The binder covers a largely helical surface of CtsR, a transcriptional regulator from Staphylococcus, where charged and polar side chains mix with aromatic and aliphatic ones. It is a 91-residue minibinder that meets this surface mainly through its third strand, its second helix and nearby loops.

Target sequence: MHNMSDIIEQYIKKLFEEAQDDVVEIQRANIAQRFDCVPSQLNYVIKTRFTNEHGYEIESKRGGGGYIRITKVETKDQGNYIKRLMELIGPAISQQQALYIIDGLLENNLITEREAKMIAAIVDRETLKMDVAARDIIRANILKRLLPVINYY

Starting binder sequence: GVSPDFIEFDLESPEVEELIERFSDYLYDVEVEAYDENGELLATLTEDDEPMTVYEAKIFAELYLEDSRKRHGDDAYVIVKLRRNRGARAR

Computed backbone of the complex, before any changes:
């Protein structure tokens, strides 16, 4: 199932592979023209698919019309990604942010697809049937215990 | 009256088309909130680096609703909150 957001995401990831570089710079107008899409669709993809939790750093020129620079952090720093995820989690984490972390672990080959599905089920709001505040704290604790166990390389 | 400075709507409500036309001259910082069927806030997505028209925000929010339903169930819904970006003009 490939919607336009998935197509744009895969195009950007292809740019990393082709450049053999940890940095990709994208002109917003070029993406809009290439995919015949509104600029807000690119913004959506960046905000949801290229997050710190996925292992990316974003630099963009405020005010639009410029570039988006995407830096892939994981490829140059052994284990730093896990350390950064520990910092991002903090004392509590929402289910959405947890799913981004799981996505990033899978994308960076630190867990298998089966493991990603298992972890997602464990931290799901239907599994952790308690009030939202307690649920977010327990979810954070589960992930903080899990991350050091995951194979680093 | 209705002020262009703050707009809030359920993404799937029929009023969205009127808001798009009525407030077409303004750009907004966007916050999109996803909720489950019981009204529990599931997640929030914001965009305040690239101001949008109401139409562009609708597209942005539709993408979020699609993803929210994939991750959290078919009964998820989205509320869009727009805060006028000062000094910005559409187009």
């Amino acid at each position: 199932m490939h919607n336009m957001s998935d197509i744009i995401e895969q195009y950007i990831k292809k740019l990393f592979e082709e450049a053999q570089d940890d940095v990709v710079e994208i002109q917003r107008a070029n993406i809009a023209q290439r995919f015949d899409c509104v600029p807000s669709q690119l913004n959506y993809v960046i905000k949801t698919r290229f997050t710190n939790e996925h292992g990316y750093e974003i630099e963009s020129k405020r005010g639009g019309g410029g570039y988006i620079r995407i830096t892939k952090v994981e490829t140059k720093d052994q284990g730093n990604y896990i350390k950064r995820l520990m910092e991002l989690i903090g004392p509590a984490i929402s289910q959405q942010q947890a799913l981004y972390i799981i996505d990033g672990l899978l994308e960076n080959n630190l867990i298998t697809e089966r493991e990603a599905k298992m972890i997602a089920a464990i931290v799901d709001r239907e599994t952790l049937k308690m009030d939202v505040a307690a649920r977010d704290i327990i979810r954070a604790n589960i992930l903080k215990r899990l991350l050091p166990v995951i194979n680093y390389y | 009256g209705v002020s262009p400075d703050f707009i809030e709507f359920d993404l799937e409500s029929p009023e969205v088309e009127e808001l798009i036309e009525r407030f077409s001259d303004y750009l907004y910082d966007v916050e999109v909130e996803a909720y489950d069927e019981n009204g529990e806030l599931l997640a929030t997505l914001t965009e305040d680096d690239e101001p949008m028209t109401v139409y562009e925000a609708k597209i942005f929010a539709e993408l979020y609703l699609e993803d929210s339903r994939k991750r959290h169930g078919d009964d998820a819904y989205v509320i869009v909150k727009l805060r006028r970006n000062r000094g910005a003009r559409a187009r």

All structures and effects here come from computational predictions assessed at the interface, and none is measured. Each candidate makes one mutation in the working design, meaning the best design so far.

## L45K

Does L45K improve binding, or is it a liability? It is predicted to be a severe liability. The binder's Leu45, on the third strand, rests against the target's Tyr44 and Thr48, and with lysine there, no reliable bound arrangement emerges. Burying a charge in this patch is probably too costly, and leucine stays.

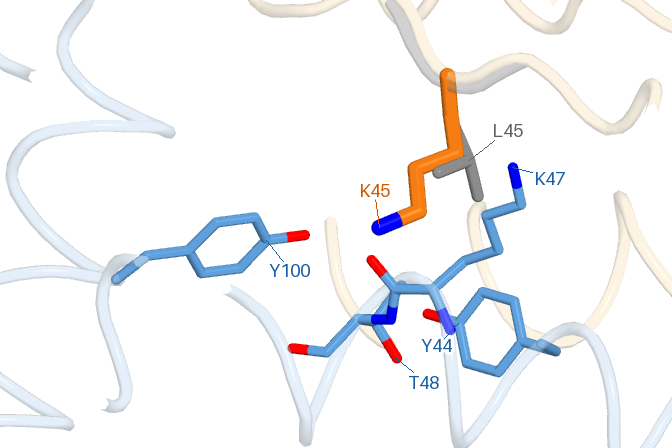
L45K overlaid on the earlier design's pose, with the old side chain gray, the new one orange, and target residues Tyr44, Lys47, Thr48 and Tyr100 blue. In every panel, a dashed line is a polar contact in that particular model; the text follows the consensus of the predictions, so the two can differ.

## E66R

Does E66R undermine what the working design does well? No, it keeps pace in the predictions. On the second helix, the binder's Glu66 hydrogen bonds to the target's Asn3, while arginine simply leans against it. That bond seems to matter little, and the mutation is not kept.

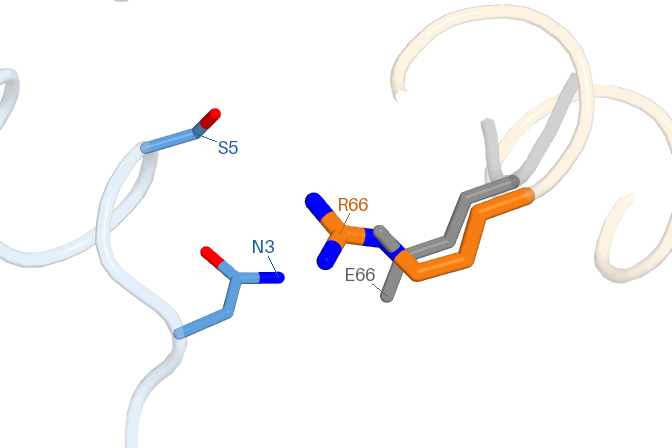
E66R beside target residues Asn3 and Ser5.

## E47R

Is E47R likely to make the binder stickier? No, it is expected to be far less sticky. Glu47, on the binder's third strand, forms a salt bridge with the target's Lys47. The arginine candidate cannot be placed with confidence, plausibly because the positive charges repel, so it is dropped.

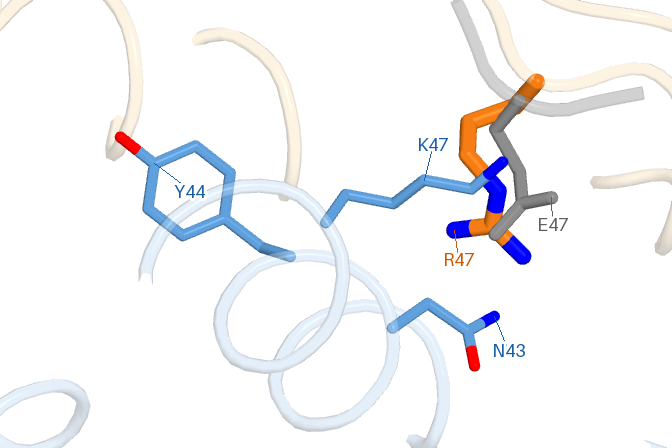
E47R overlaid on the earlier pose, near target residues Asn43, Tyr44 and Lys47.

## A88R

Does the A88R candidate lose or gain affinity? Neither, according to the prediction. The binder's Ala88 lies in a loop with no steady target contact, and arginine only grazes the target's Arg62. The position appears too peripheral to matter, and alanine remains.

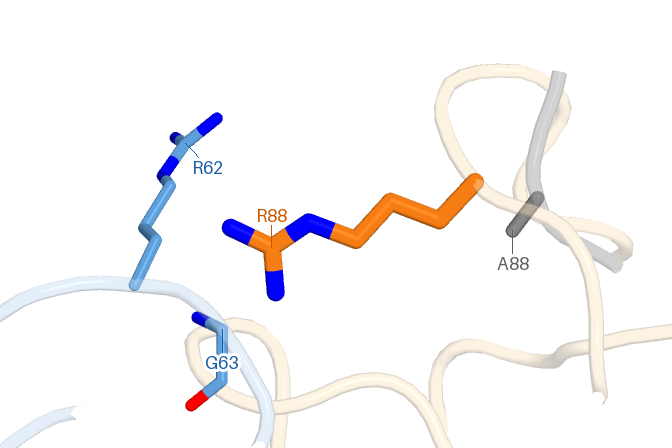
A88R with target residues Arg62 and Gly63.

## H72Y

Does H72Y give better affinity than the working design has? Yes, predicted affinity is better. His72, on the binder's second helix, touches the target's Gln95 and hydrogen bonds to its Arg125. Tyrosine keeps only the Gln95 contact, but the binder's Thr44 backbone and Tyr64 gain hydrogen bonds to the target's Gln96. The larger ring may help this region settle more snugly. H72Y joins the working design.

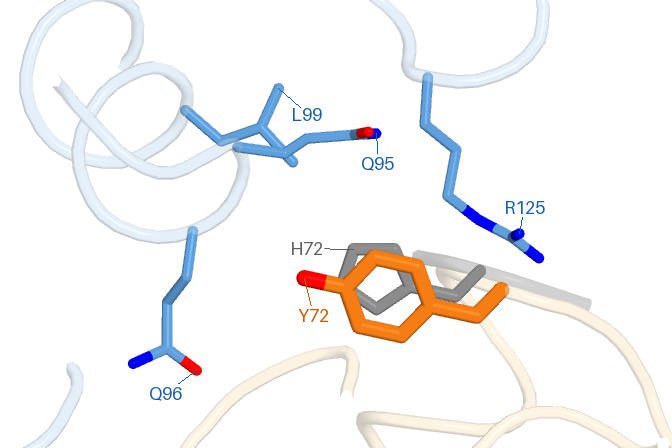
H72Y among target residues Gln95, Gln96, Leu99 and Arg125.

## F60V

Is F60V a help to binding or a liability? It is a predicted liability. Phe60, on the binder's second helix, lies against the target's Asn43 and Tyr44, whereas valine meets its Ser40 instead. The binder's Glu50 also loses its salt bridge to the target's Arg28. New contacts with the target's Asn3 and Asp6 apparently cannot make up for the missing ring, so phenylalanine stays.

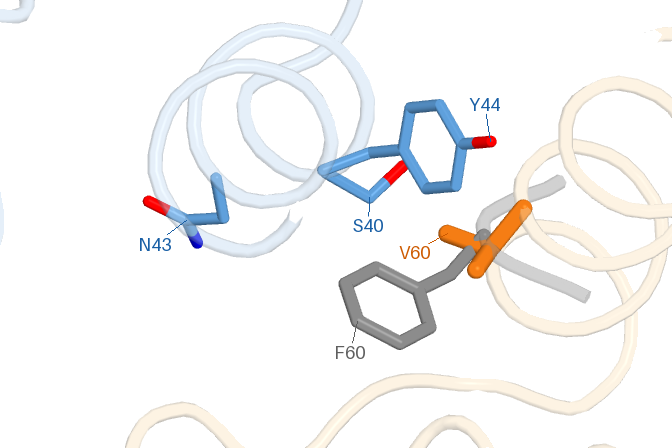
F60V with target residues Ser40, Asn43 and Tyr44.

## E47M

Does E47M undercut the working design? No, modelled binding holds level. In the current pose, the binder's Glu47 rests against the target's Lys47 without a salt bridge. Methionine preserves that contact and reaches the target's Asn43, while the binder's Thr46 backbone gains a hydrogen bond to Lys47. A negative charge thus seems optional here, although arginine is poorly tolerated. With no clear gain, glutamate remains.

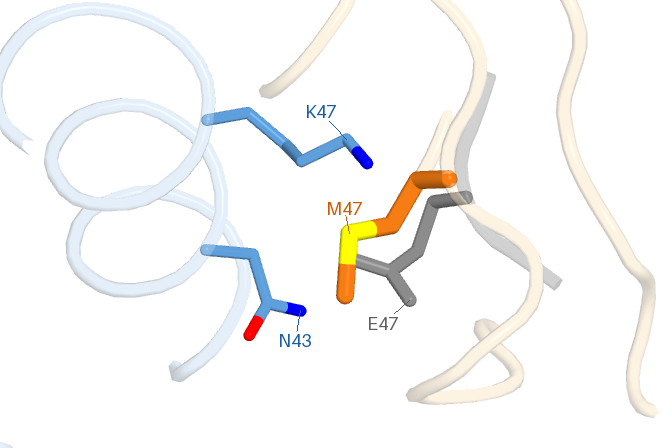
E47M beside target residues Asn43 and Lys47.

## L63D

Should L63D make the binder stickier? No, the prediction is for a much weaker hold. Leu63, on the binder's second helix, nestles against the target's Gln41 and Tyr44. Aspartate still touches Tyr44 and hydrogen bonds to the target's Ser5, but gives up Gln41, and the binder's Asp49 loses its salt bridge to the target's Lys47. The new bond probably cannot repay the cost of stripping water from a carboxylate. Leucine is retained.

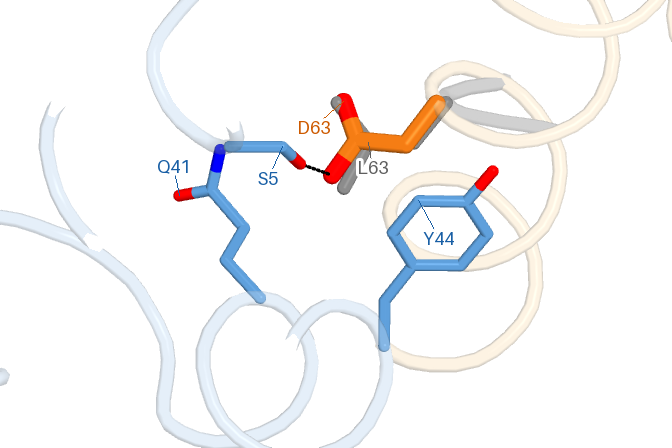
L63D with target residues Ser5, Gln41 and Tyr44.

## E56V

Can you tell whether E56V loses or gains affinity? It loses a great deal of predicted affinity. Glu56, on the binder's second helix, shares a backbone hydrogen bond with the target's Ser40, and the valine candidate yields no trustworthy complex. A backbone contact alone does not explain this, though valine's poor fit in helices may contribute. Glutamate stays.

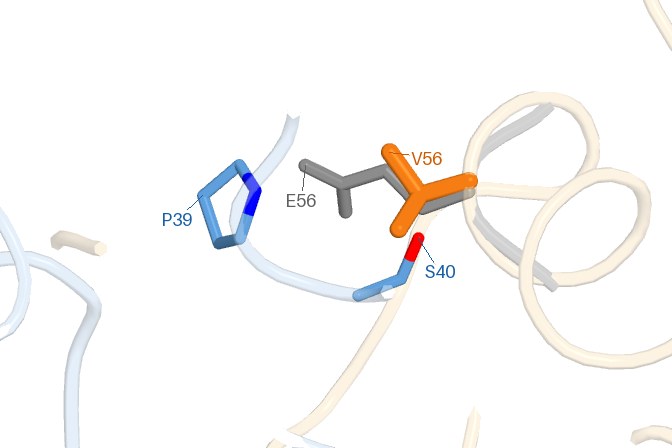
E56V overlaid on the earlier pose, near target residues Pro39 and Ser40.

## L63R

Does L63R offer better affinity than the working design? No, computed affinity is poorer. Arginine at this helix position keeps leucine's contact with the target's Tyr44 but not with its Gln41, and the binder's Leu45 and Asp49 let go of the target's Lys47. Together with L63D, this suggests that the site suits a nonpolar side chain better than either charge. The candidate is set aside.

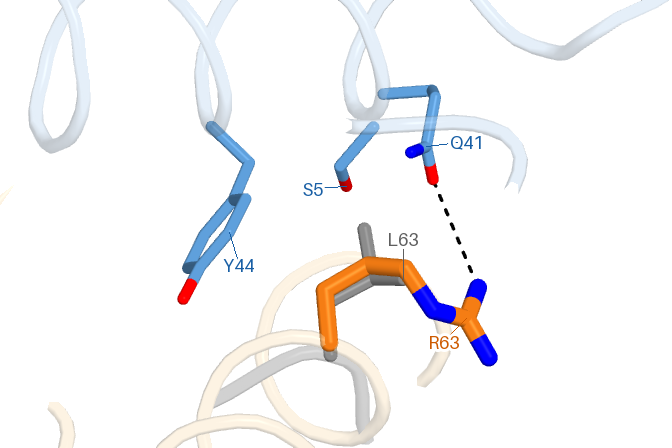
L63R with target residues Ser5, Gln41 and Tyr44.

## E66K

Does E66K improve binding or hinder it? Neither, as its predicted effect is neutral. The binder's Glu66 now only brushes the target's Asn3, and lysine does the same. As with E66R, charge seems unimportant here, and the working design is unchanged.

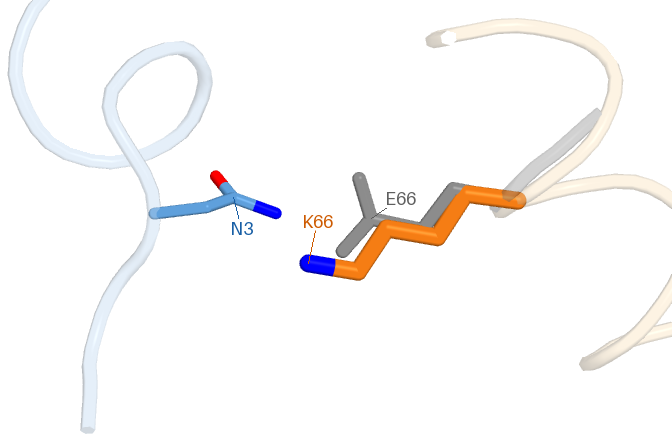
E66K beside target residue Asn3.

## F60M

Does F60M undermine the working design's strengths? Yes, modelled binding weakens. Methionine retains the target's Tyr44 as a neighbor but loses its Asn43, while the binder's Asp49 and Glu50 shed contacts with the target's Lys47 and Arg28, respectively. Since valine also falls short, the broad, flat ring probably matters beyond being hydrophobic. Phenylalanine stays.

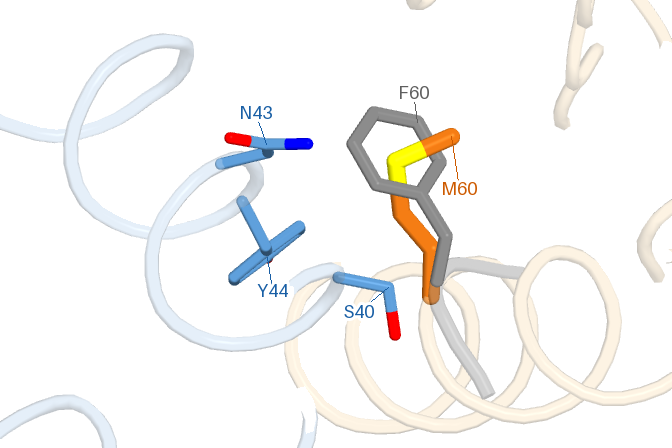
F60M with target residues Ser40, Asn43 and Tyr44.

## E50Q

Is E50Q likely to make the binder stickier? No, it is predicted to be far less sticky. From a binder loop, Glu50 lies against the target's Arg28 and Asn43, forming a salt bridge with the arginine. Glutamine is similar in size but uncharged, and no convincing bound pose is found. This points to the charge as the important feature, and glutamate is kept.

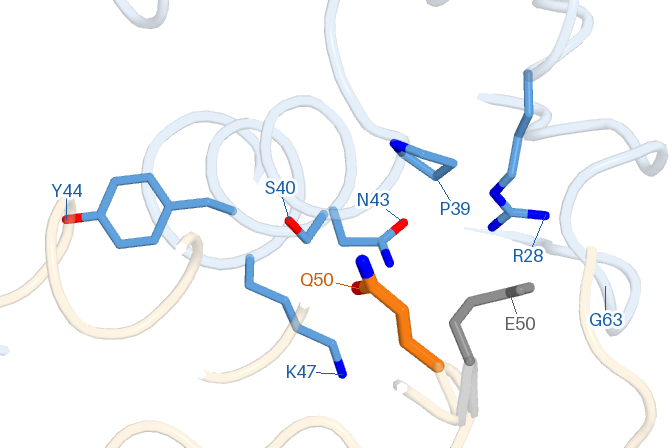
E50Q overlaid on the earlier pose, with target residues including Arg28, Asn43 and Lys47.

## Y64F

Would you say Y64F loses or gains affinity? It gains predicted affinity. Tyr64, on the binder's second helix, touches the target's Tyr44 and hydrogen bonds to its Gln96. Phenylalanine gives up the bond but keeps the ring contact. Elsewhere, the binder's Tyr72 reaches the target's Leu99, and the binder's Thr46 backbone and Glu66 hydrogen bond to the target's Lys47 and Asn3, respectively. Removing the hydroxyl may allow a closer fit. Y64F is carried forward.

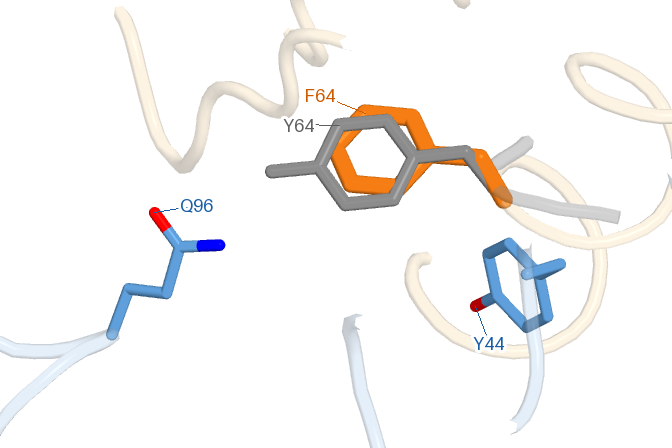
Y64F with target residues Tyr44 and Gln96.

## A43D

Does A43D bring better affinity than the working design has? No, expected affinity is poorer. Ala43, on the binder's third strand, sits against the target's Gln96. Aspartate adds a hydrogen bond there, but the binder's Arg71 loses its salt bridge to the target's Asp103, and the binder's Leu45 and Tyr72 part from the target's Thr48 and Leu99, respectively. The extra bulk may nudge the surfaces apart, and alanine stays.

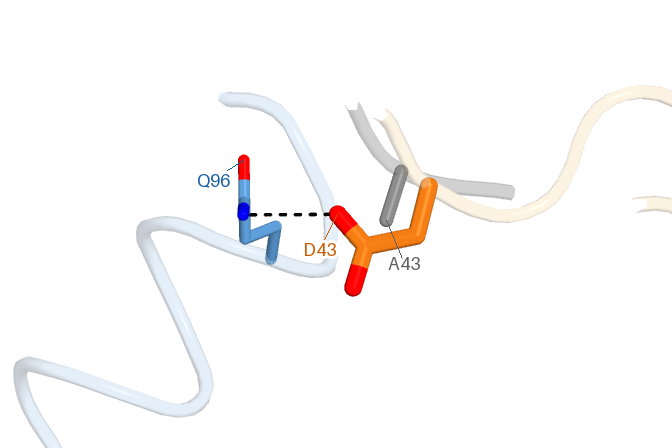
A43D beside target residue Gln96.

## A43Y

Does A43Y improve binding, or is it a liability? The prediction makes it a liability. Like alanine, tyrosine touches the target's Gln96, which gains a hydrogen bond to the binder's Tyr72 but loses the one to its Thr44 backbone. The same packing against the target's Thr48 and Leu99 disappears as with aspartate, again suggesting limited room. Alanine is retained.

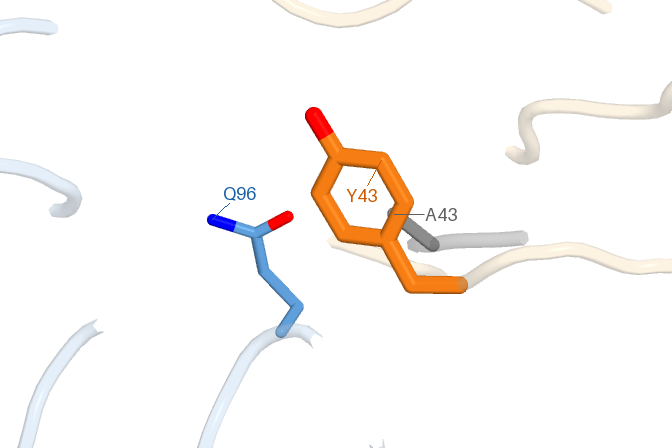
A43Y beside target residue Gln96.

## What the target asks of a binder

The best design overall combines H72Y and Y64F. It is predicted to bind far better than the start, with a confidently modelled interface.

Final binder sequence: GVSPDFIEFDLESPEVEELIERFSDYLYDVEVEAYDENGELLATLTEDDEPMTVYEAKIFAELFLEDSRKRYGDDAYVIVKLRRNRGARAR

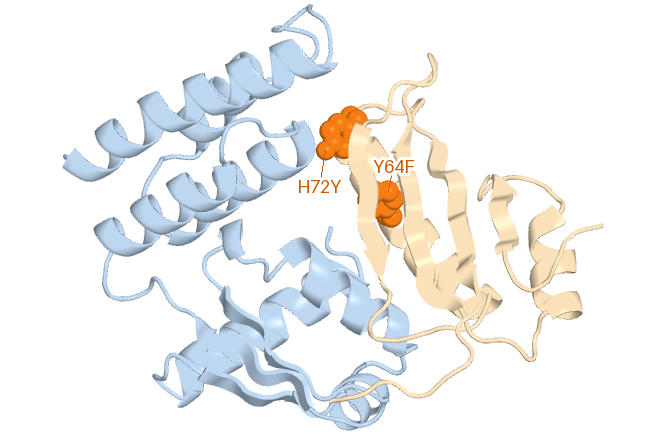
The whole final complex, with the target pale blue, the binder pale orange, and the side chains changed by H72Y and Y64F as orange spheres.

The predictions favor a nonpolar cluster around the target's Tyr44, built from the binder's Leu45, Phe60, Leu63 and Phe64. They also favor tyrosine at binder position 72, against the target's Gln95 and Leu99, and a negative charge at binder position 50, facing the target's Arg28. The binder's small Ala43 is worth preserving, as is its Glu56, though for less clear reasons.

Binder positions 66 and 88 appear indifferent to the mutations tried, and position 47 accepts glutamate or methionine. In the binder, the predictions argue against lysine at 45, arginine at 47, either charge at 63, valine at 56, added bulk at 43, and removing the ring at 60 or the charge at 50. On this surface, they favor preserving close packing over adding a hydrogen bond at its expense.